Interviewer: The target is an SH3 domain-containing protein from Leptotrichia sp. OH3620_COT-345, possibly just one domain of it.

Target sequence: MLKVGKIYVVSYKDGYIDVRNQADSTSQISENLLNGTQIMKYSQEGDRCYVKFPLKSGGALSKDIGYIHKSQLKK

Starting nanobody, numbered sequentially: QVQLQESGGGLVQAGGSLRLSCAASGTTLSYYSTGWYRQAPGKEREFVATINSYGSTLYADSVKGRFTISRDNAKNTVYLQMNSLKPEDTAVYYCAVRDDDYERIKYWGQGTQVTVSS

Co-folded model of the target and the binder:
């Protein structure tokens, strides 16, 4: 179960990032997020951050955990 | 040898339209995400739009609703339809191919100038 989350901001040289459905950069993409998007980071294993992210349909956070590489986020 | 050739840039009045083309050789665009970036004088290159291998699109907030990205697989070409152009859209526009598995841009085009006069 997730603990207390902290706000991080998407920041990557390509201008956007892919949120993955597993801690693996070749796994299915759950969402694409523009630089500047705020996400809630709950934990990290290795280089992969466990996050909930805003849905494109409206400002609600995702129900499922997504995975983003640590280099693609900043505080 | 992969080559990306942009075309369709030019001078246009504010409120006008242009369509940019990015024709590729040496790679198949439908296997990758292909996008448009732009760089105005004295500014960093910024993301404009992308279309992935499945045809899904993503737009920067500054162009959403005015620009449309599309791909013609038979011509191995990606397009950027730019409507309701503003002086702040003035920039060199670059086509870029991204390898989503490595999450990095592999190839850049040479750029085409778009100038929007007030």
């Amino acid at each position: 179960m997730l603990k207390v989350g902290k706000i991080y901001v998407v920041s990557y040289k390509d201008g956007y990032i892919d949120v993955r459905n597993q801690a693996d950069s070749t796994s299915q993409i759950s969402e694409n997020l523009l630089n500047g998007t705020q996400i809630m980071k709950y934990s990290q294993e290795g280089d992969r951050c466990y996050v909930k992210f805003p849905l494109k349909s409206g400002g609600a956070l995702s129900k499922d955990i997504g995975y983003i590489h640590k280099s693609q986020l900043k505080k | 040898q992969v080559q990306l050739q942009e075309s369709g840039g030019g001078l246009v009045q504010a409120g006008g339209s242009l369509r940019l083309s990015c024709a590729a050789s040496g790679t198949t665009l439908s296997y990758y995400s292909t996008g448009w970036y732009r760089q105005a004088p004295g500014k960093e290159r910024e993301f404009v739009a992308t279309i992935n291998s499945y045809g899904s699109t993503l737009y920067a907030d500054s162009v959403k609703g005015r620009f449309t990205i599309s791909r013609d697989n038979a011509k191995n070409t990606v397009y950027l339809q730019m409507n309701s152009l503003k002086p702040e859209d003035t920039a060199v526009y670059y086509c870029a191919v991204r390898d989503d598995d490595y999450e990095r841009i592999k190839y850049w085009g040479q750029g085409t100038q778009v100038t929007v006069s007030s």

Designer: Every structure and change in binding here is computed, not measured.

Interviewer: The first variant changes the binder's Ser56 to Tyr and Asp100 to Glu. Ser56, in CDR2, has no steady contact. Asp100, in CDR3, sits near the target's Asp18 and hydrogen-bonds through its backbone to target Arg20. Would you expect these mutations to loosen the binder's hold?

Designer: No, the predicted hold tightens, making this the running best. Glu100 keeps the backbone bond, rests against target Ile29 and no longer crowds Asp18, while Tyr56 finds no steady partner. Reduced repulsion between acids may help, though neither mutation is isolated.

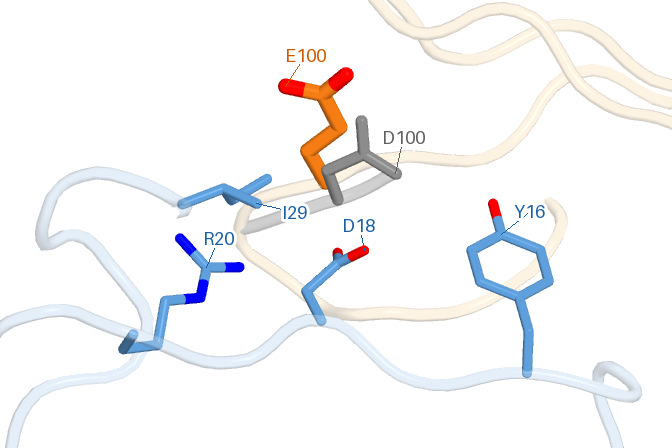
Asp100 to Glu near target Asp18, Arg20 and Ile29, with the old side chain gray, the new one orange and target residues blue. Each close-up shows one of several predicted models, with close polar atoms joined by dashes; the discussion ignores those that don't recur across predictions.

Interviewer: Next come Asp101 to Ala and Glu103 to Arg, in CDR3. Asp101 contacts target Ser25 and Thr26. Glu103 bonds to target Tyr12 and Gln72, lies near Asp18 and forms a salt bridge with Arg20. Does binding drop?

Designer: Yes, predicted binding drops. Ala101 only grazes the target. Arg103 keeps the backbone bond to Tyr12, but loses the salt bridge and approaches target Arg48. A positive charge probably suits this basic patch poorly.

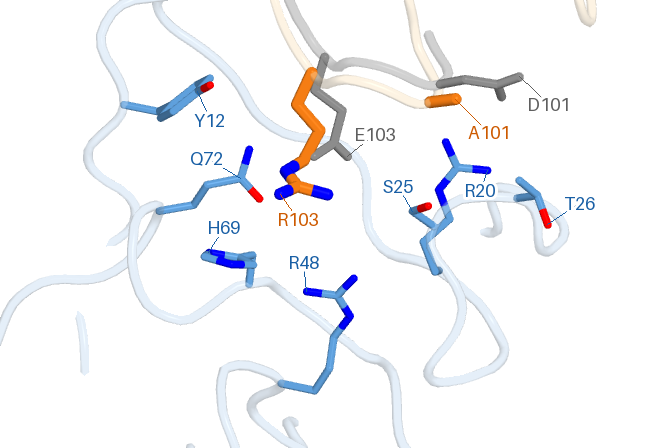
Glu103 to Arg and Asp101 to Ala, with target Tyr12, Arg20, Ser25 and Arg48.

Interviewer: Tell me what Tyr32 to Arg, in CDR1, and Tyr56 to Ser do to affinity. Neither tyrosine touches the target steadily.

Designer: They raise predicted affinity, and both carry forward. Arg32 makes no steady contact, but the restored Ser56 now hydrogen-bonds to target Glu31 and Asn32. The binder's Ser33 and Asn52 gain bonds to target Asp18, and its Thr50 to target Tyr16. Ser56 lacked its bonds in the starting design, so the surrounding mutations may help seat CDR2.

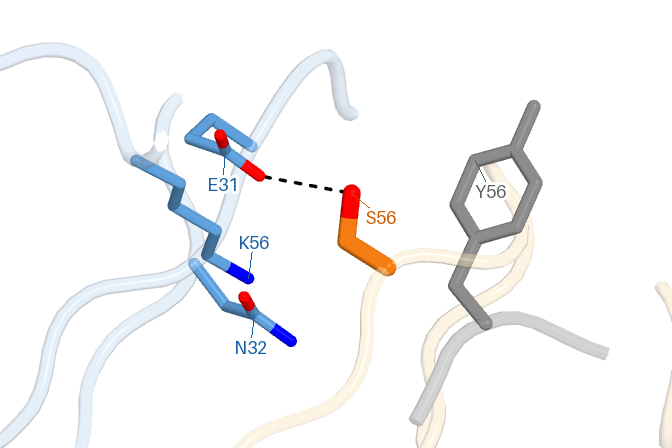
Tyr56 to Ser, with target Glu31, Asn32 and Lys56.

Interviewer: Take Ser33 to Phe with Leu58 to Tyr. Ser33, in CDR1, touches target Tyr16 and bonds to Asp18. Leu58, in CDR2, nestles against target Tyr16, Asn32, Leu33 and Leu34. Is this an upgrade?

Designer: No, a large predicted downgrade, with no reliable binding arrangement. Phenylalanine cannot replace serine's hydrogen bond, and either ring might crowd target Tyr16.

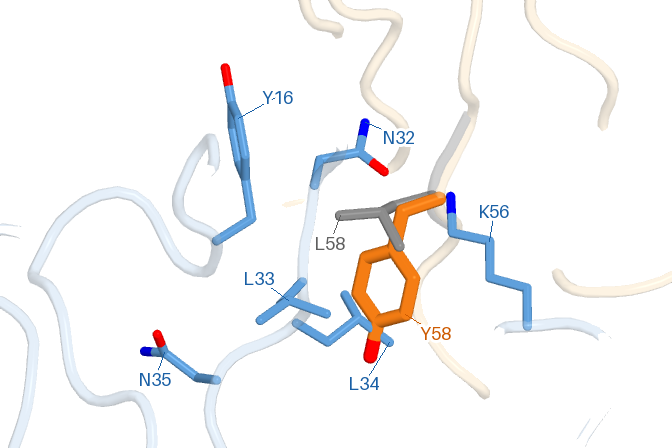
Leu58 to Tyr, overlaid on the earlier pose, with target Tyr16, Leu33 and Leu34.

Interviewer: I need a binder at least as good as the running best. Does Tyr54 to Asp with Leu58 to Ile clear that bar? Tyr54, in CDR2, leans on target Ser30, and Leu58 covers the patch around target Leu34.

Designer: No, it is predicted to fall far short, and its placement is uncertain. Isoleucine branches closer to the backbone and may fit that patch badly, but the added acid could also be responsible.

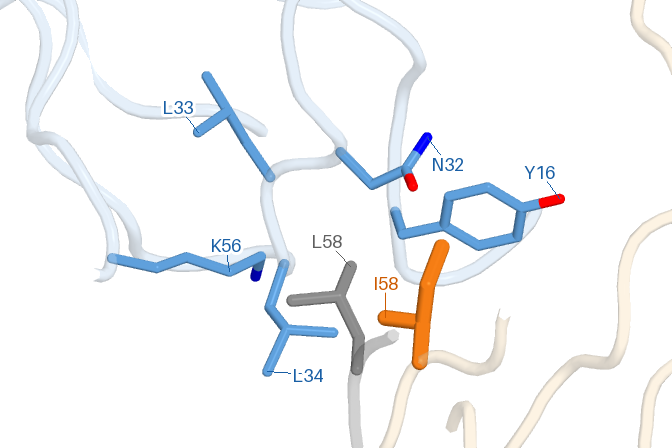
Leu58 to Ile, with target Tyr16, Asn32, Leu33 and Leu34.

Interviewer: Would Tyr54 to Trp with Ser56 to Tyr loosen the hold? Tyr54 touches target Ser30, and Ser56 bonds to target Glu31 and Asn32.

Designer: Yes, the modelled hold loosens greatly, leaving no trustworthy pose. Tyr56 was acceptable earlier, but here it replaces a serine that makes hydrogen bonds, and the larger Trp54 may add crowding.

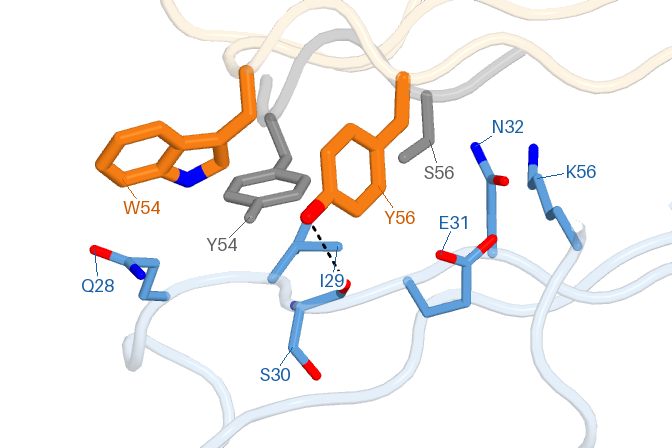
Ser56 to Tyr and Tyr54 to Trp, with target Ser30, Glu31 and Asn32.

Interviewer: Judge Thr57 to Val with Leu58 to Phe. Thr57's backbone bonds to target Lys56, beside Leu58's contact with target Tyr16 and Leu34. Does binding drop?

Designer: Yes, steeply in the prediction, and no dependable complex emerges. Valine could in principle keep a backbone bond, so I suspect the rigid ring at 58, without being able to separate the two.

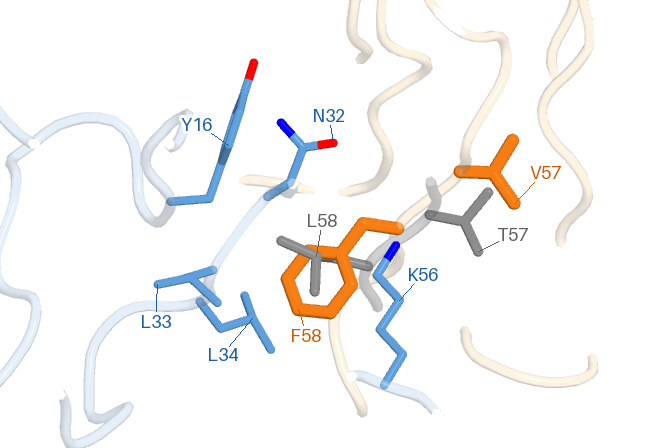
Leu58 to Phe and Thr57 to Val, with target Tyr16, Leu34 and Lys56.

Interviewer: What do Ser33 to Glu and Ser56 to Asp do to affinity? Those serines bond to target Asp18 and Glu31, respectively.

Designer: They lower predicted affinity sharply, and the binder's position becomes doubtful. Each puts a negative charge where a hydroxyl faced a target acid, so repulsion is a likely cause.

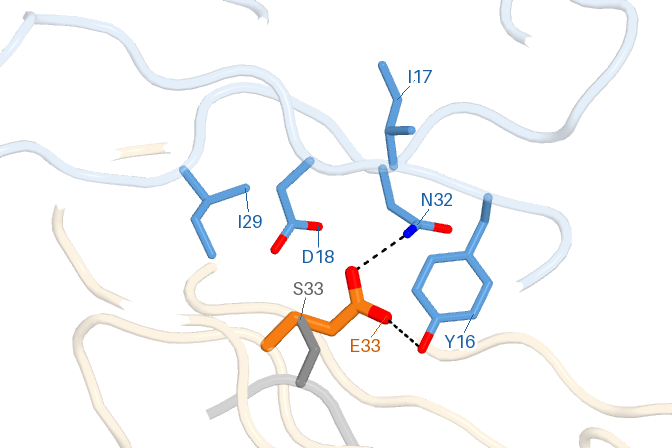
Ser33 to Glu, with target Tyr16, Asp18 and Ile29.

Interviewer: Is Ser33 to Leu with Arg104 to Lys an upgrade? Ser33 meets target Tyr16 and Asp18, while Arg104, in CDR3, only brushes target Tyr12, Lys13 and Asp14.

Designer: No, a severe computed downgrade, without a credible pose. Lysine preserves the charge at a marginal contact, so suspicion falls on Leu33, which is bulkier and offers Asp18 no hydrogen bond.

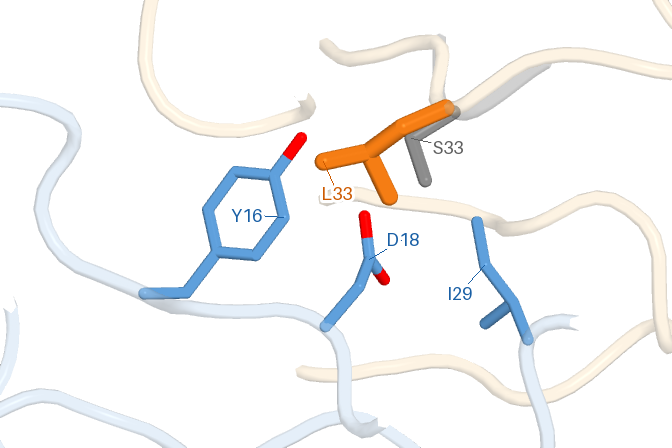
Ser33 to Leu, overlaid on the earlier pose, with target Tyr16 and Asp18.

Interviewer: Does Tyr54 to Phe with Arg98 to Tyr at least match the running best? Tyr54 touches target Ser30. Arg98, in CDR3, lies against target Tyr16, bonds to its backbone and forms salt bridges with Asp14 and Asp18.

Designer: No, it falls well short in the prediction, with no settled pose. Position 54 loses only a hydroxyl, whereas 98 loses the charge pairing with both aspartates, probably the greater cost.

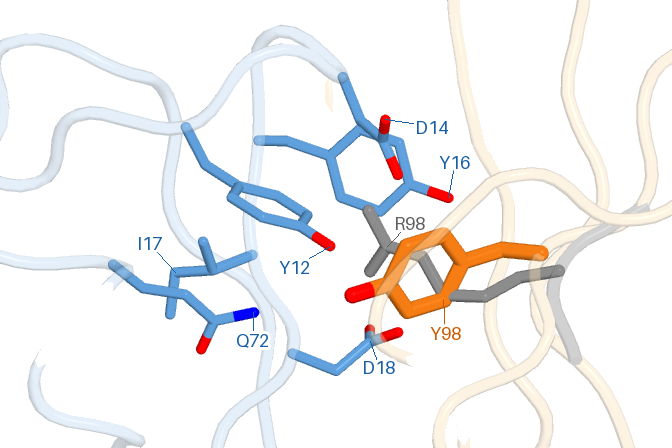
Arg98 to Tyr, overlaid on the earlier pose, with target Asp14, Tyr16 and Asp18.

Interviewer: Would you expect Ser53 to Met with Leu58 to Asn to loosen the hold? Ser53, in CDR2, skims target Ile29, and Leu58 sits against target Tyr16 and Leu34.

Designer: Yes, the predicted hold is far looser and the docking unreliable. Polar asparagine probably makes a poor cover for that oily patch, though methionine may contribute.

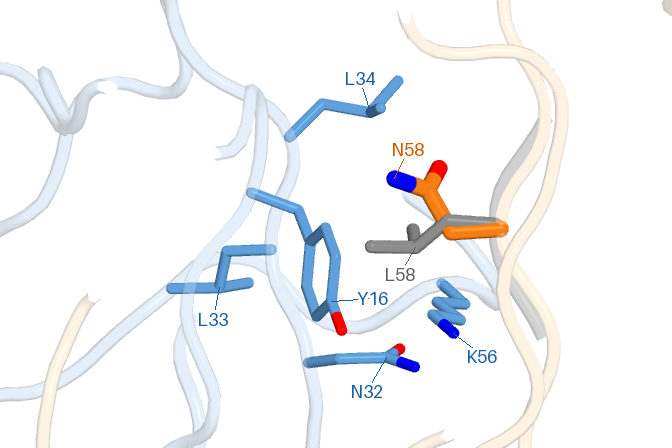
Leu58 to Asn, overlaid on the earlier pose, with target Tyr16, Leu33 and Leu34.

Interviewer: Judge Tyr54 to Asp with Ser56 to Ile, at the contacts with target Ser30, Glu31 and Asn32. Does binding drop?

Designer: Yes, predicted binding drops heavily. Asp54 has no steady partner, and Ile56 scarcely reaches target Asn32 and Lys56. The binder's Ser33 and Asn52 also lose their bonds to target Asp18, suggesting that this side of the interface has slipped.

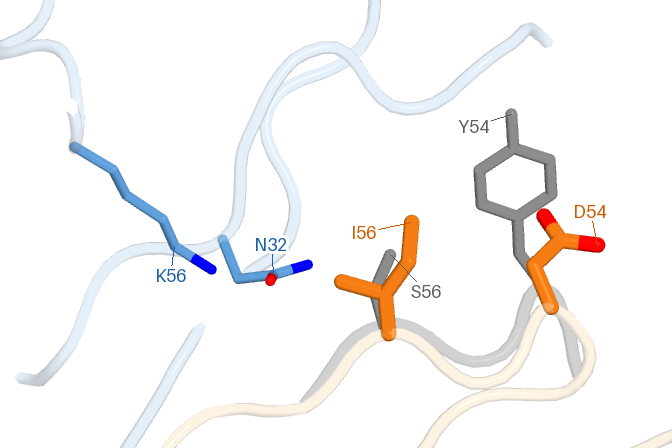
Ser56 to Ile and Tyr54 to Asp, with the old binder overlaid on the new pose, near target Asn32 and Lys56.

Interviewer: Tell me what Ser56 to Gln and Asp101 to Phe do to affinity. Ser56 bonds to target Glu31 and Asn32, while Asp101 now only grazes target Ser25 and Thr26.

Designer: They leave predicted affinity about unchanged, so the running best stays. Gln56 bonds to target Ser30's backbone, Phe101 rests on Thr26, and the binder's Tyr54 gains contact with target Gln28 and Ile29. These gains may offset the loss of Ser56's bonds and those from binder Ser33 and Asn52 to target Asp18.

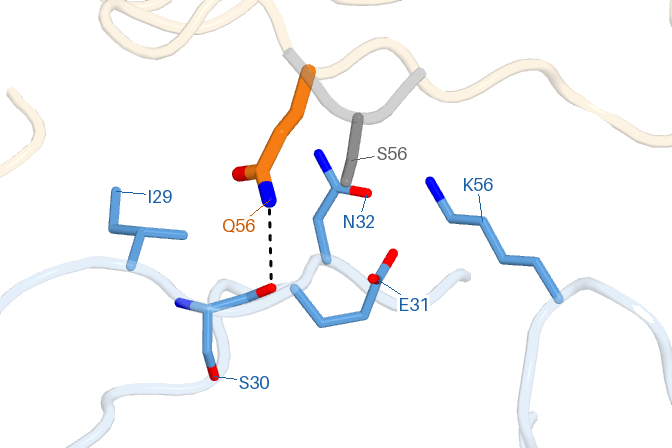
Ser56 to Gln, with target Ser30, Glu31 and Asn32.

Interviewer: Is Leu58 to Ile with Glu103 to His an upgrade? Leu58 covers target Tyr16 and Leu34. Glu103 bonds to target Tyr12 through its backbone and now pairs with both Arg20 and Arg48.

Designer: No, a major predicted downgrade, with no convincing pose. Histidine cannot supply the negative charge those arginines pair with. But Ile58 appeared in another poor variant, so either mutation could be at fault.

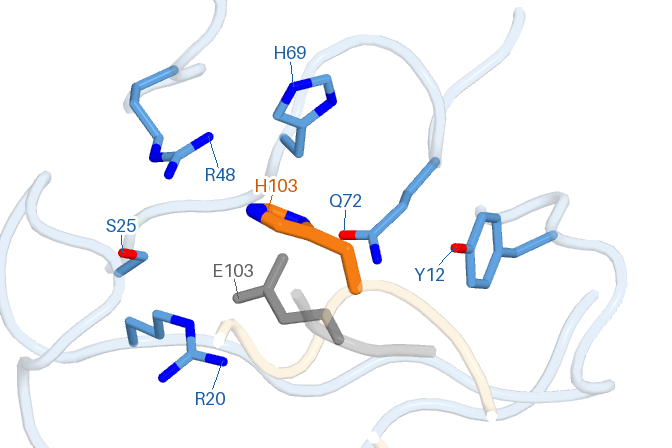
Glu103 to His, with target Tyr12, Arg20 and Arg48.

Interviewer: Does Arg98 to Trp with Arg104 to Tyr clear the bar of the running best? Arg98 bridges target Asp14 and Asp18, and Arg104 lightly touches target Tyr12 through Asp14.

Designer: No, it is predicted to miss widely, and its binding mode is unresolved. Both positive charges disappear near target acids. Again, a ring at 98 seems unable to replace the salt bridges.

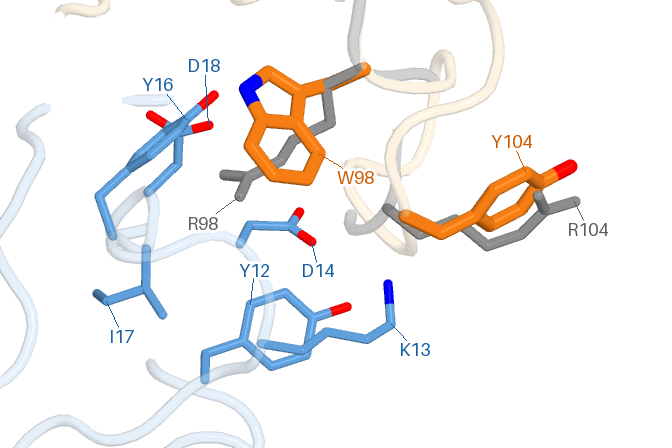
Arg98 to Trp and Arg104 to Tyr, overlaid on the earlier pose, with target Tyr12, Asp14 and Asp18.

Interviewer: Would Tyr54 to Val with Glu103 to Asp loosen the hold? Tyr54 leans on target Ser30, and Glu103 pairs with target Arg20 and Arg48.

Designer: No, the predicted hold tightens, and this becomes the running best. Val54 just brushes target Ile29 and Ser30. Asp103 keeps the Tyr12 bond and the Arg20 salt bridge, but not the Arg48 one. The binder's Arg98 gains a bond to target Tyr16, while its Asn52 loses one to Asp18. These contacts don't clearly explain the gain.

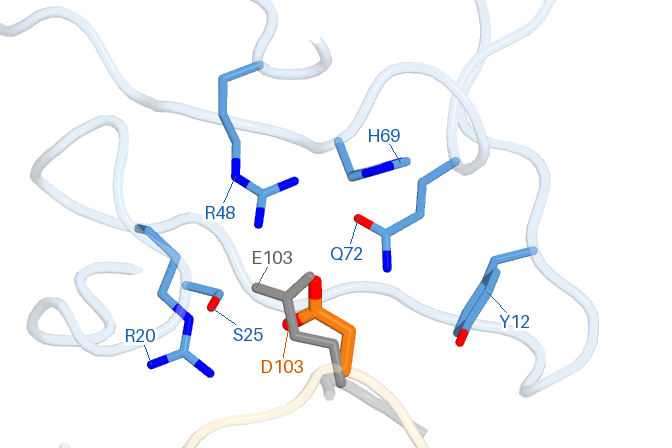
Glu103 to Asp, with target Tyr12, Arg20 and Arg48.

Interviewer: Judge Thr50 to Leu with Ser56 to Trp. Thr50, in CDR2, touches and hydrogen-bonds to target Tyr16. Ser56 now bonds to target Glu31, Asn32 and Lys56. Does binding drop?

Designer: Yes, predicted binding plunges. Leu50 contacts target Tyr16 and Asn32, and Trp56 lies along Ile29 through Glu31, but both positions lose their hydrogen bonds. The binder's Ser33 also loses touch with target Tyr16 and Asp18. Added bulk apparently cannot repay that polar network.

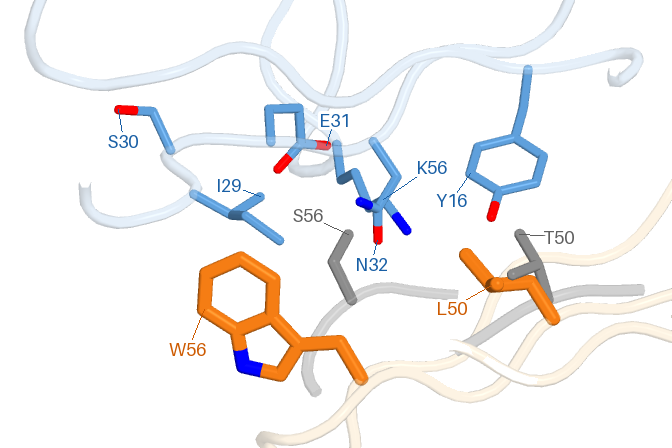
Ser56 to Trp and Thr50 to Leu, with target Tyr16, Glu31 and Asn32.

Interviewer: Which design is best overall?

Designer: The one carrying Tyr32 to Arg, Tyr54 to Val, Asp100 to Glu and Glu103 to Asp. It is predicted to bind far better than the start, with a confidently modelled interface.

Final sequence: QVQLQESGGGLVQAGGSLRLSCAASGTTLSYRSTGWYRQAPGKEREFVATINSVGSTLYADSVKGRFTISRDNAKNTVYLQMNSLKPEDTAVYYCAVRDEDYDRIKYWGQGTQVTVSS

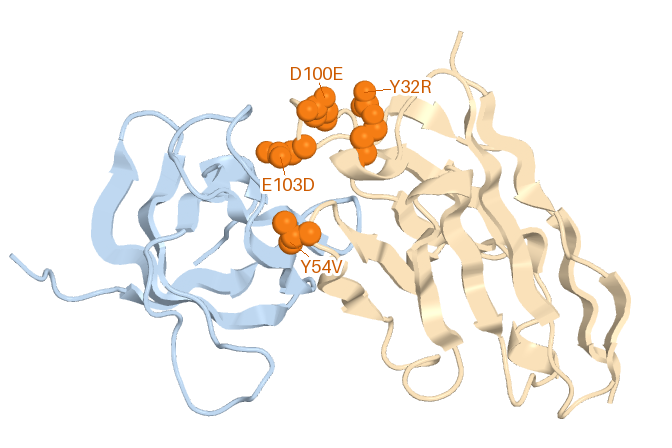
The final complex, with the target pale blue, the binder pale orange and side chains that differ from the start as orange spheres.

Interviewer: What does this target want from a binder?

Designer: The predictions favor complementary charges: arginine at binder position 98 for target Asp14 and Asp18, and an acid at 103 for target Arg20. They favor leucine at 58 against target Tyr16 and Leu34, alongside framework Phe47, while framework Tyr37 holds target Asp14. Small hydroxyl side chains suit 33, 50 and 56, bonding to target Asp18, Tyr16 and the Glu31–Asn32 stretch, respectively, although glutamine at 56 is tolerated in one pairing.

The predictions argue against acids facing target Asp18 or Glu31, losing the charge at 98 or 103, replacing Leu58, and putting bulky hydrophobic groups in place of those bonded hydroxyls. Since the mutations come in pairs, each preference remains an inference.